How do you grip a protein surface where greasy and charged side chains sit side by side? Covering the greasy ones is usually favorable, but taking water away from their charged neighbors has a cost. That is the problem at this largely helical site on RelE, a bacterial addiction module toxin.

The target sequence: MEIITKTQFEKDIKKLKKRRKDFPKLEVILQKLISGEGLEGSYRTHPLVGNWRPCWELHIEPDWLLIYYLDIEADQLILYRSGTHSDLF

The starting binder, a nanobody: EVQLVESGGGVVQPGGSLRLSCAASGFTRHIIPMYWYRQAAGIERELIASIFLSFLAFYVDSVKGRFTISRDNSENTMYLQMNSLRAEDTGLYYCATLLFGRGRRADVWGQGTLVTVSS

Computed backbone of the complex, before any changes:
């Protein structure tokens, strides 16, 4: 499965590095997504609505989100945004 | 069989440069984290650099500004450019990654490449 990063995602990640976020947590989640492994309920994974369709959201931490789309037909994981609720909404 | 193979080590004088390579093979999916570690004699391996995907690098203070990690996703090869080498940089250099999947963690290590900084 290929990983595609949007430009804004890369900017978001650089910001999260400056905030000293725990990137190993994000690495684990990305590997679970590309392996097809189920996610724990604590991530509260759910689809987004409106302008965010067909993206999904999960919680790396209570106020650290990942917005992504898992395109099964294209065999791609597309990473859109990551940050706090305030950063993204 | 998944493998990481380091190359590019050698003997160099203080102030010199080396470029290490880490070639990945046998992987069936995208490798997300990649790491460089080093081990001096009598010391445990220490993490010195890592790269997240292909665009975000991390360094320990002792190598920051002198070492540069980079990665070519299309070739599954990671590099460590080492400049302004010092005697304390002498050691065995390993590349590594972590694989997670199906409730399982697997650490994958290369065999190491020796760097000797000596006059």
């Amino acid at each position: 499965m290929e990983i595609i990063t949007k430009t804004q995602f890369e900017k978001d990640i650089k910001k999260l590095k400056k905030r000293r976020k725990d990137f190993p947590k994000l690495e684990v989640i990305l590997q679970k997504l590309i392996s097809g492994e189920g996610l724990e309920g604590s991530y509260r994974t759910h689809p987004l609505v409106g302008n965010w369709r067909p993206c999904w959201e999960l919680h790396i931490e209570p106020d650290w989100l990942l917005i992504y789309y898992l395109d099964i037909e294209a065999d791609q994981l597309i990473l859109y945004r990551s940050g706090t609720h305030s950063d993204l909404f | 069989e998944v493998q990481l193979v380091e190359s590019g080590g050698g003997v160099v004088q203080p102030g010199g440069s080396l470029r290490l390579s880490c070639a990945a093979s046998g992987f069936t999916r995208h490798i997300i984290p990649m790491y460089w570690y080093r081990q001096a004699a009598g010391i445990e391996r220490e993490l010195i650099a890592s790269i997240f995907l292909s665009f975000l690098a991390f360094y320990v203070d002792s190598v920051k500004g002198r070492f540069t990690i980079s990665r070519d996703n299309s070739e599954n090869t990671m590099y460590l450019q080492m400049n302004s080498l010092r005697a304390e940089d002498t050691g065995l250099y390993y590349c590594a990654t972590l694989l997670f999947g199906r409730g399982r963690r697997a650490d994958v290590w290369g065999q190491g490449t020796l760097v000797t900084v000596s006059s």

None of these binders has been made or tested, so all structures and outcomes are computed predictions. Numbering runs sequentially along each chain, not by an antibody scheme. Each mutant is built from the best design so far, the current lead, and compared with it.

In the starting binder, R29 rests on target I34, and L56 lies against target I13, K14, K17 and F23. Is R29F/L56E predicted to strengthen or weaken binding?

Result: Predicted to weaken it greatly. The mutant has no reliable bound structure, and the effects of its edits cannot be separated here.

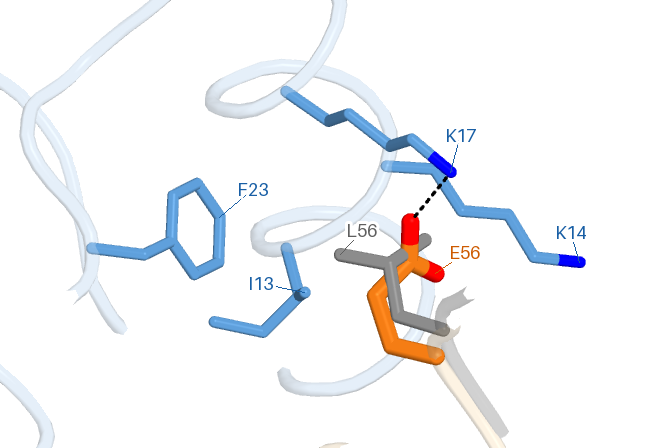
L56E beside target I13, K14, K17 and F23, with the old side chain gray, the new one orange and target residues blue. Throughout, dashed lines are the polar contacts of just the one model drawn; the text counts only contacts that most of the models share.

Binder T28 has no steady partner, P33 sits against target E27, and binder L99 grazes target Q31. Does T28P/P33R/L99P bind more tightly than the current lead?

Result: Yes, predicted binding is tighter, and this becomes the current lead. R33 adds a salt bridge to target E27, while binder Y35 loses its hydrogen bond to that residue. The charge pair may help, as may loop stiffening by the new prolines, but no edit is isolated.

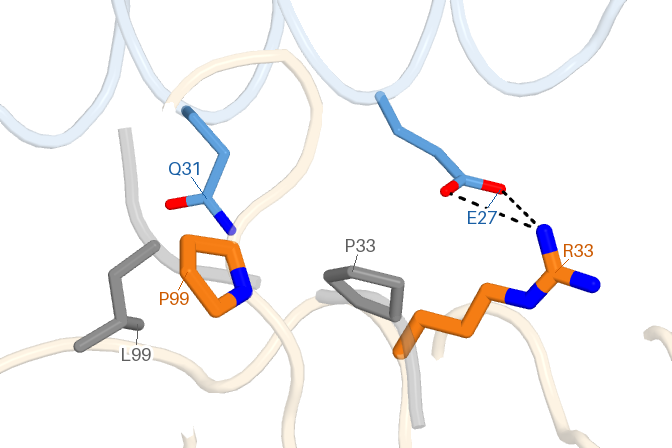
P33R and L99P with target E27 and Q31.

Binder I32 now touches target I3, L30, Q31 and I34, binder L56 meets target K14, K17 and F23, and binder F100 has no stable contact. Can I32V/L56F/F100L out-bind the current lead?

Result: No, it is predicted to fall far short, with no dependable placement on the target. All three side chains stay hydrophobic, which suggests that size and shape matter at one or more of these positions.

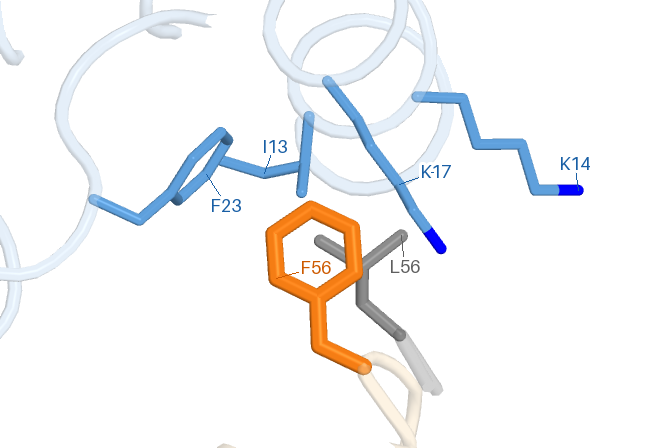
L56F beside target I13, K14, K17 and F23.

Binder R33 holds its salt bridge to target E27, while binder G101 brushes target V28. Is R33M/G101L expected to strengthen or weaken binding?

Result: Expected to strengthen it, so both edits are kept. M33 lies against target F23 and E27, binder Y35 regains its hydrogen bond to the latter, and L101 only skims target Q31 and E37. Nonpolar contact and the restored bond may outweigh the salt bridge, though either edit could be responsible.

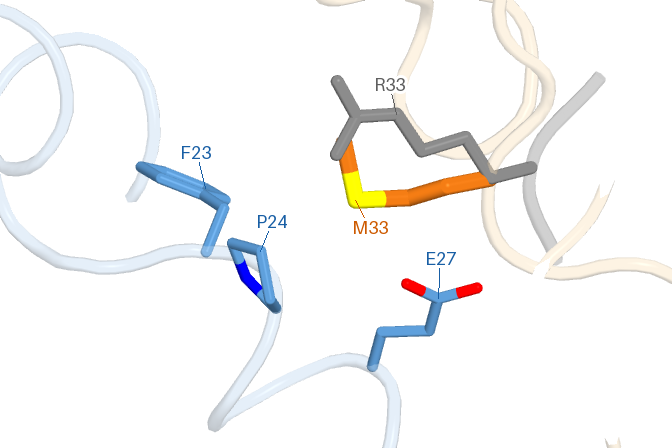
R33M with target F23, P24 and E27.

Binder M33 contacts target F23 and E27, binder F58 covers target K17 and F23, and binder L98 leans on target E27. Does M33R/F58S/L98R bind more tightly?

Result: No, predicted binding is essentially unchanged, and the current lead stays. R33 recovers the salt bridge to target E27, S58 hydrogen-bonds to target K17, and R98 finds no steady partner. The new polar contacts may roughly offset the lost packing.

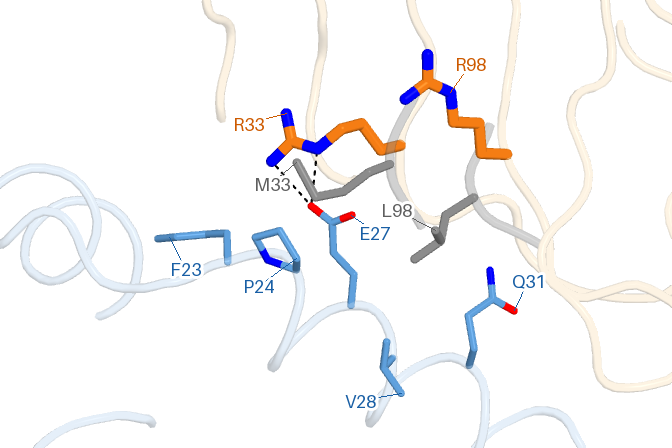
M33R and L98R with target F23, P24, E27, V28 and Q31.

R29, in the binder's CDR1 loop, lies along target I34 and S35. Can R29F alone out-bind the current lead?

Result: No, it falls short in the prediction. F29 makes no lasting contact and the binder shifts, bringing its I31 onto target I3 and L30 while its I32 leaves target E27 and L30. The long, flexible arginine probably helps seat this loop in a way the ring cannot.

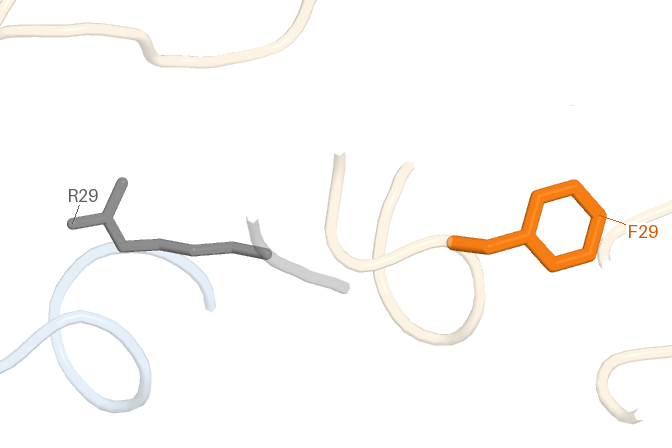
R29F, with the old binder laid onto the new pose and no target residue near enough to draw.

Binder H30 rests on target I3, and binder L56 sits among target I13, K14, K17 and F23. Is H30Y/L56W predicted to strengthen or weaken binding?

Result: Predicted to weaken it sharply, leaving no trustworthy complex. Both edits add bulk, so crowding is a plausible cause, but there are no contacts to confirm it.

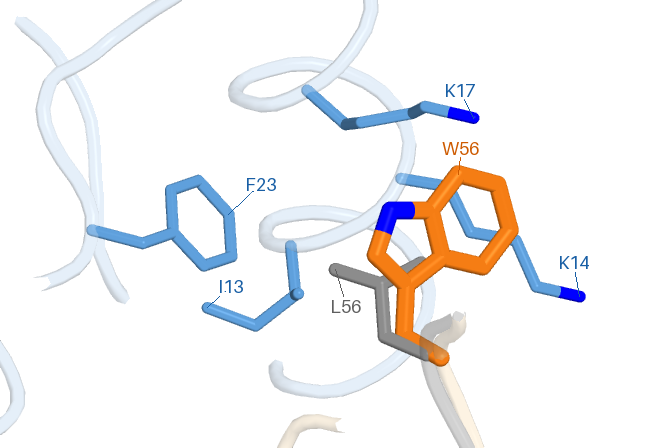
L56W beside target I13, K14, K17 and F23.

F52, in the binder's CDR2, nestles among target F9, I13, F23, L26 and L30. Binder H30 and L98 touch target I3 and E27, respectively. Does H30A/F52I/L98W bind more tightly than the current lead?

Result: No, computed binding is weaker. A30 still reaches target I3 and W98 makes a backbone hydrogen bond to target Q31, but I52 merely grazes target F23 and L26. An underfilled hydrophobic patch is the likeliest explanation, although the other edits may contribute.

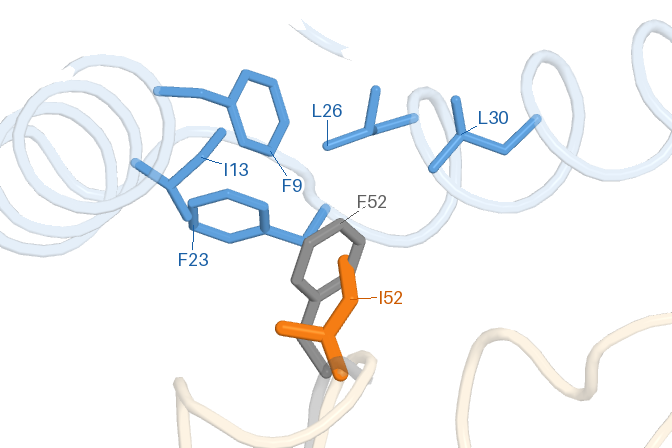
F52I with target F9, I13, F23, L26 and L30.

While binder F52 fills that patch, binder F55 lies nearby on target E10 and I13. Can F52V/F55L out-bind the current lead?

Result: No, predicted binding is far weaker, and no convincing bound arrangement emerges. Trading both rings for smaller side chains probably leaves too little surface to cover the target's hydrophobic residues.

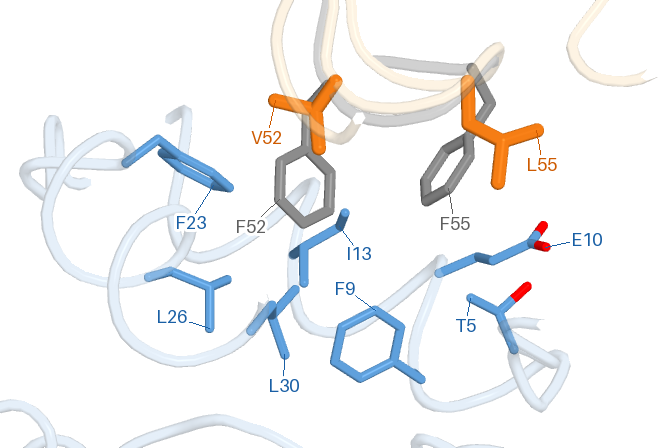
F55L and F52V, laid onto the earlier design's pose, with target T5, F9, E10, I13, F23, L26 and L30.

Binder F58 presses against target K17 and F23. Is F58Y predicted to strengthen or weaken binding?

Result: Predicted to weaken it greatly. One added hydroxyl is enough to make the binder's placement uncertain. The group might clash or be buried without a partner, but no reliable contacts are available to explain the loss.

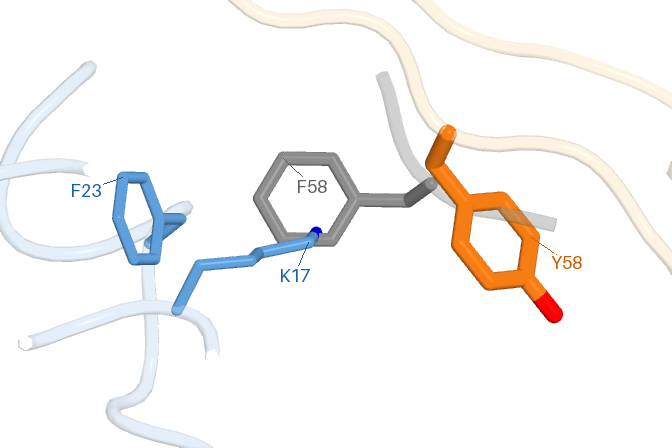
F58Y with target K17 and F23.

Binder L56 touches target I13 and F23, along with the target lysines K14 and K17. Does L56E alone bind more tightly than the current lead?

Result: Yes, it is predicted to bind far more tightly and becomes the current lead. E56 still lies against target I13, K14 and K17, and now forms salt bridges with the lysines. Glutamate seems to suit this spot because its carbon stem preserves packing while its tip pairs with the positive charges. The same edit fared badly alongside R29F in the starting binder, so a losing combination can conceal a useful change.

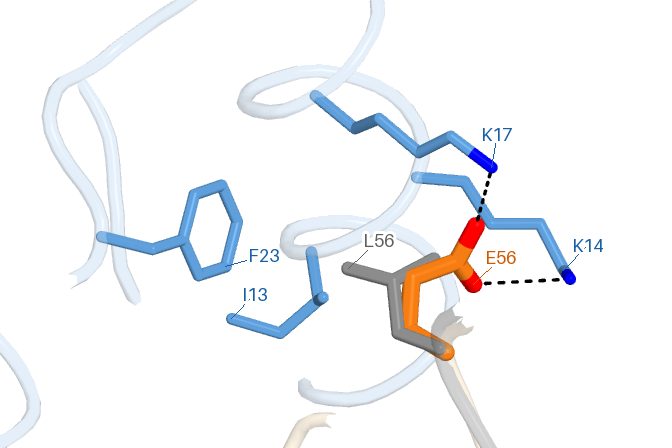
L56E beside target I13, K14, K17 and F23.

Binder P28 has no regular contact, binder F58 covers target K17 and F23, and binder F100, in CDR3, lies across target V28, Q31 and K32. Can P28A/F58D/F100Y out-bind the current lead?

Result: No, it is predicted to fall far short. Yet D58 forms a salt bridge with target K17, Y100 hydrogen-bonds to target Q31 and E37, and A28 stays out of contact. The new bonds apparently cannot make up for the losses, which include the ring against target F23.

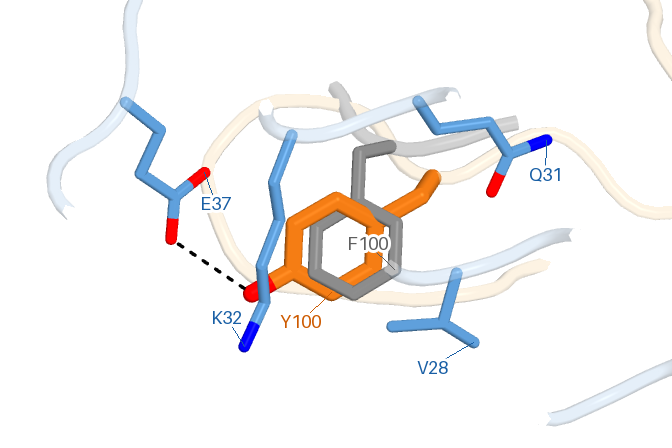
F100Y with target V28, Q31, K32 and E37.

Binder P99 makes only glancing contact with target Q31. Is P99L, a return to the starting residue, expected to strengthen or weaken binding?

Result: Neither; predicted binding stays about the same, and proline is retained. L99 touches target Q31 just as lightly, suggesting that this position contributes little.

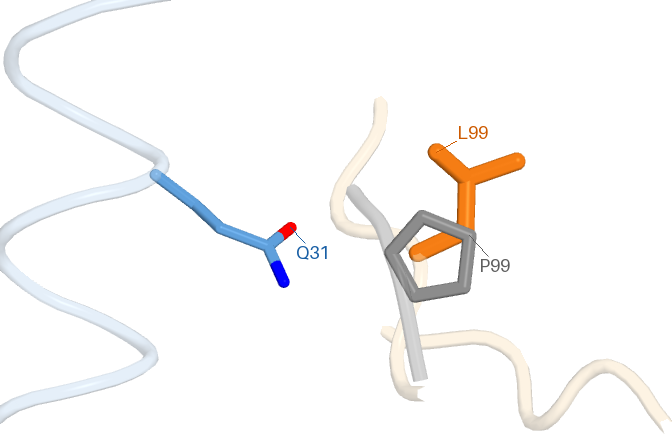
P99L with target Q31.

Binder I32 meets target E27 and L30, binder M33 meets target F23 and E27, and binder F52 occupies the hydrophobic patch. Does I32P/M33T/F52M bind more tightly?

Result: No, modelled binding is much weaker, with no well-defined complex. Proline may distort CDR1, threonine has less reach, and methionine lacks a flat aromatic face. Any of these could be at fault.

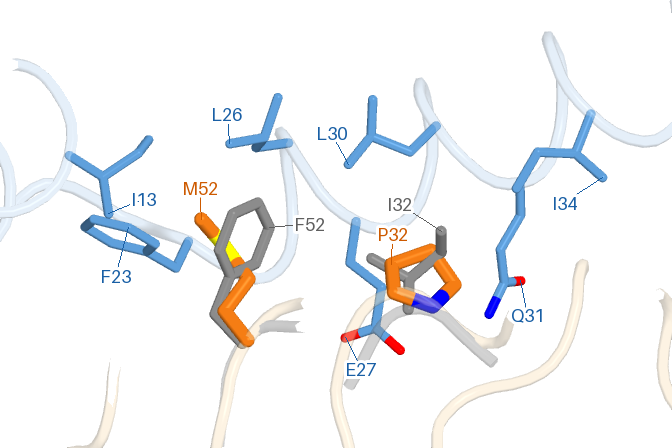
F52M and I32P with target I13, F23, L26, E27, L30, Q31 and I34.

Binder F58 rests on target K17 and F23, binder L98 makes a backbone hydrogen bond to target Q31, and binder F100 spans target V28, Q31 and K32. Can F58D/L98N/F100Y out-bind the current lead?

Result: No, the prediction puts it far behind. D58 touches target K17 but not F23, N98 hardly reaches target E27, and Y100 has no steady partner. Both CDR2 and CDR3 appear to lose some of their hold.

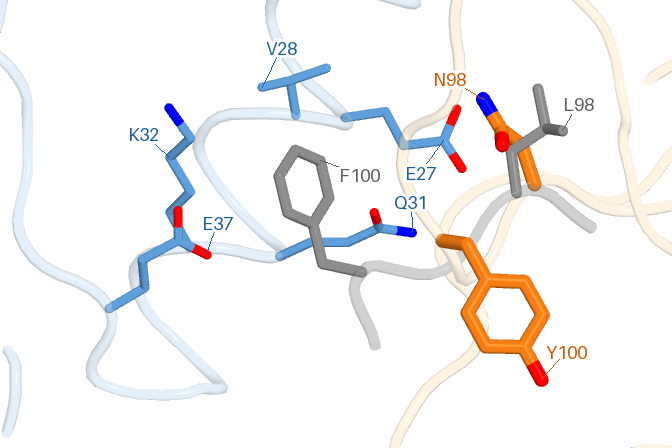
F100Y and L98N with target E27, V28, Q31, K32 and E37.

In the current lead, F58 still spans target K17 and F23. Is F58D alone predicted to strengthen or weaken binding?

Result: Predicted to weaken it greatly. D58 stays against target K17 without a salt bridge and loses target F23, while binder E56 stops packing against target K14. Losing the ring may be only part of the cost, since serine was tolerated here alongside other edits, before E56 was present. Another negative charge so near binder E56 may also be unfavorable.

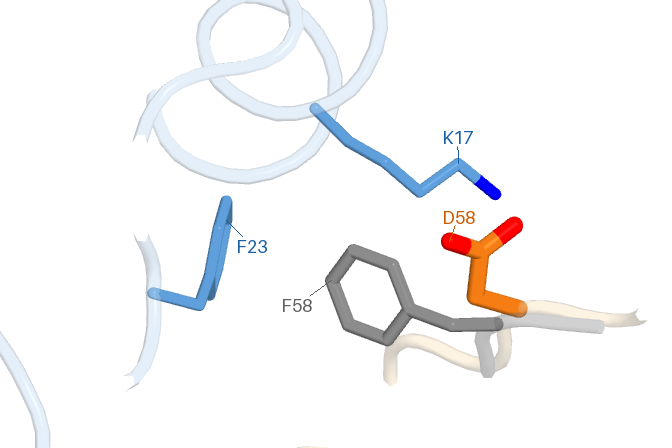
F58D with target K17 and F23.

The best design overall is the lead produced by the single L56E edit. It carries T28P/P33M/L56E/L99P/G101L relative to the starting nanobody and is predicted to bind far more tightly, with a confidently modelled interface.

Its sequence: EVQLVESGGGVVQPGGSLRLSCAASGFPRHIIMMYWYRQAAGIERELIASIFLSFEAFYVDSVKGRFTISRDNSENTMYLQMNSLRAEDTGLYYCATLPFLRGRRADVWGQGTLVTVSS

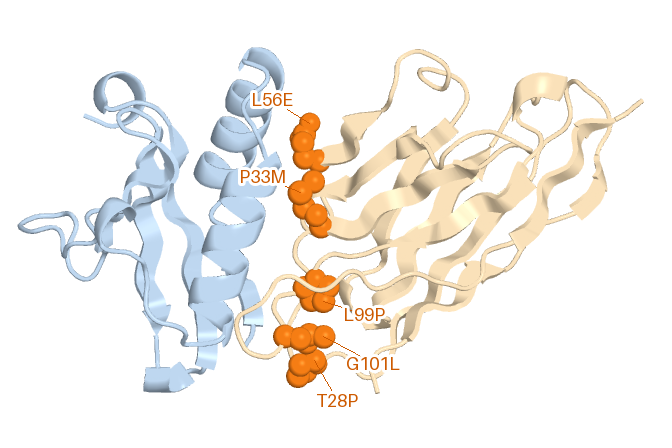
The whole final complex, with the target pale blue, the binder pale orange and side chains that differ from the start as orange spheres.

So what does RelE want from a binder? The predictions favor an aromatic core in CDR2 with a well-placed acid beside it. Binder F52 fills the patch formed by target F9, I13, F23, L26 and L30, binder F55 covers target F9, E10 and I13, and binder F58 spans target K17 and F23. Glutamate at binder position 56, paired with target K14 and K17, gives the clearest single predicted gain.

Around that core, the favored design keeps its R29 along target I34 and S35, its nonpolar I32 and M33 against target L30 and F23, and its F100 across target V28, Q31 and K32. Binder Y35 and R105 supply polar partners for target E27, while binder position 99 accepts proline or leucine.

The predictions argue against phenylalanine at binder position 29 and tyrosine or aspartate at 58. Less certainly, because the edits came in groups, they also discourage smaller side chains at 52 and 55 and bulky rings at 56. A nearby lysine is not reason enough to add an acid: here the charge pays off where the side chain also keeps most of its packing.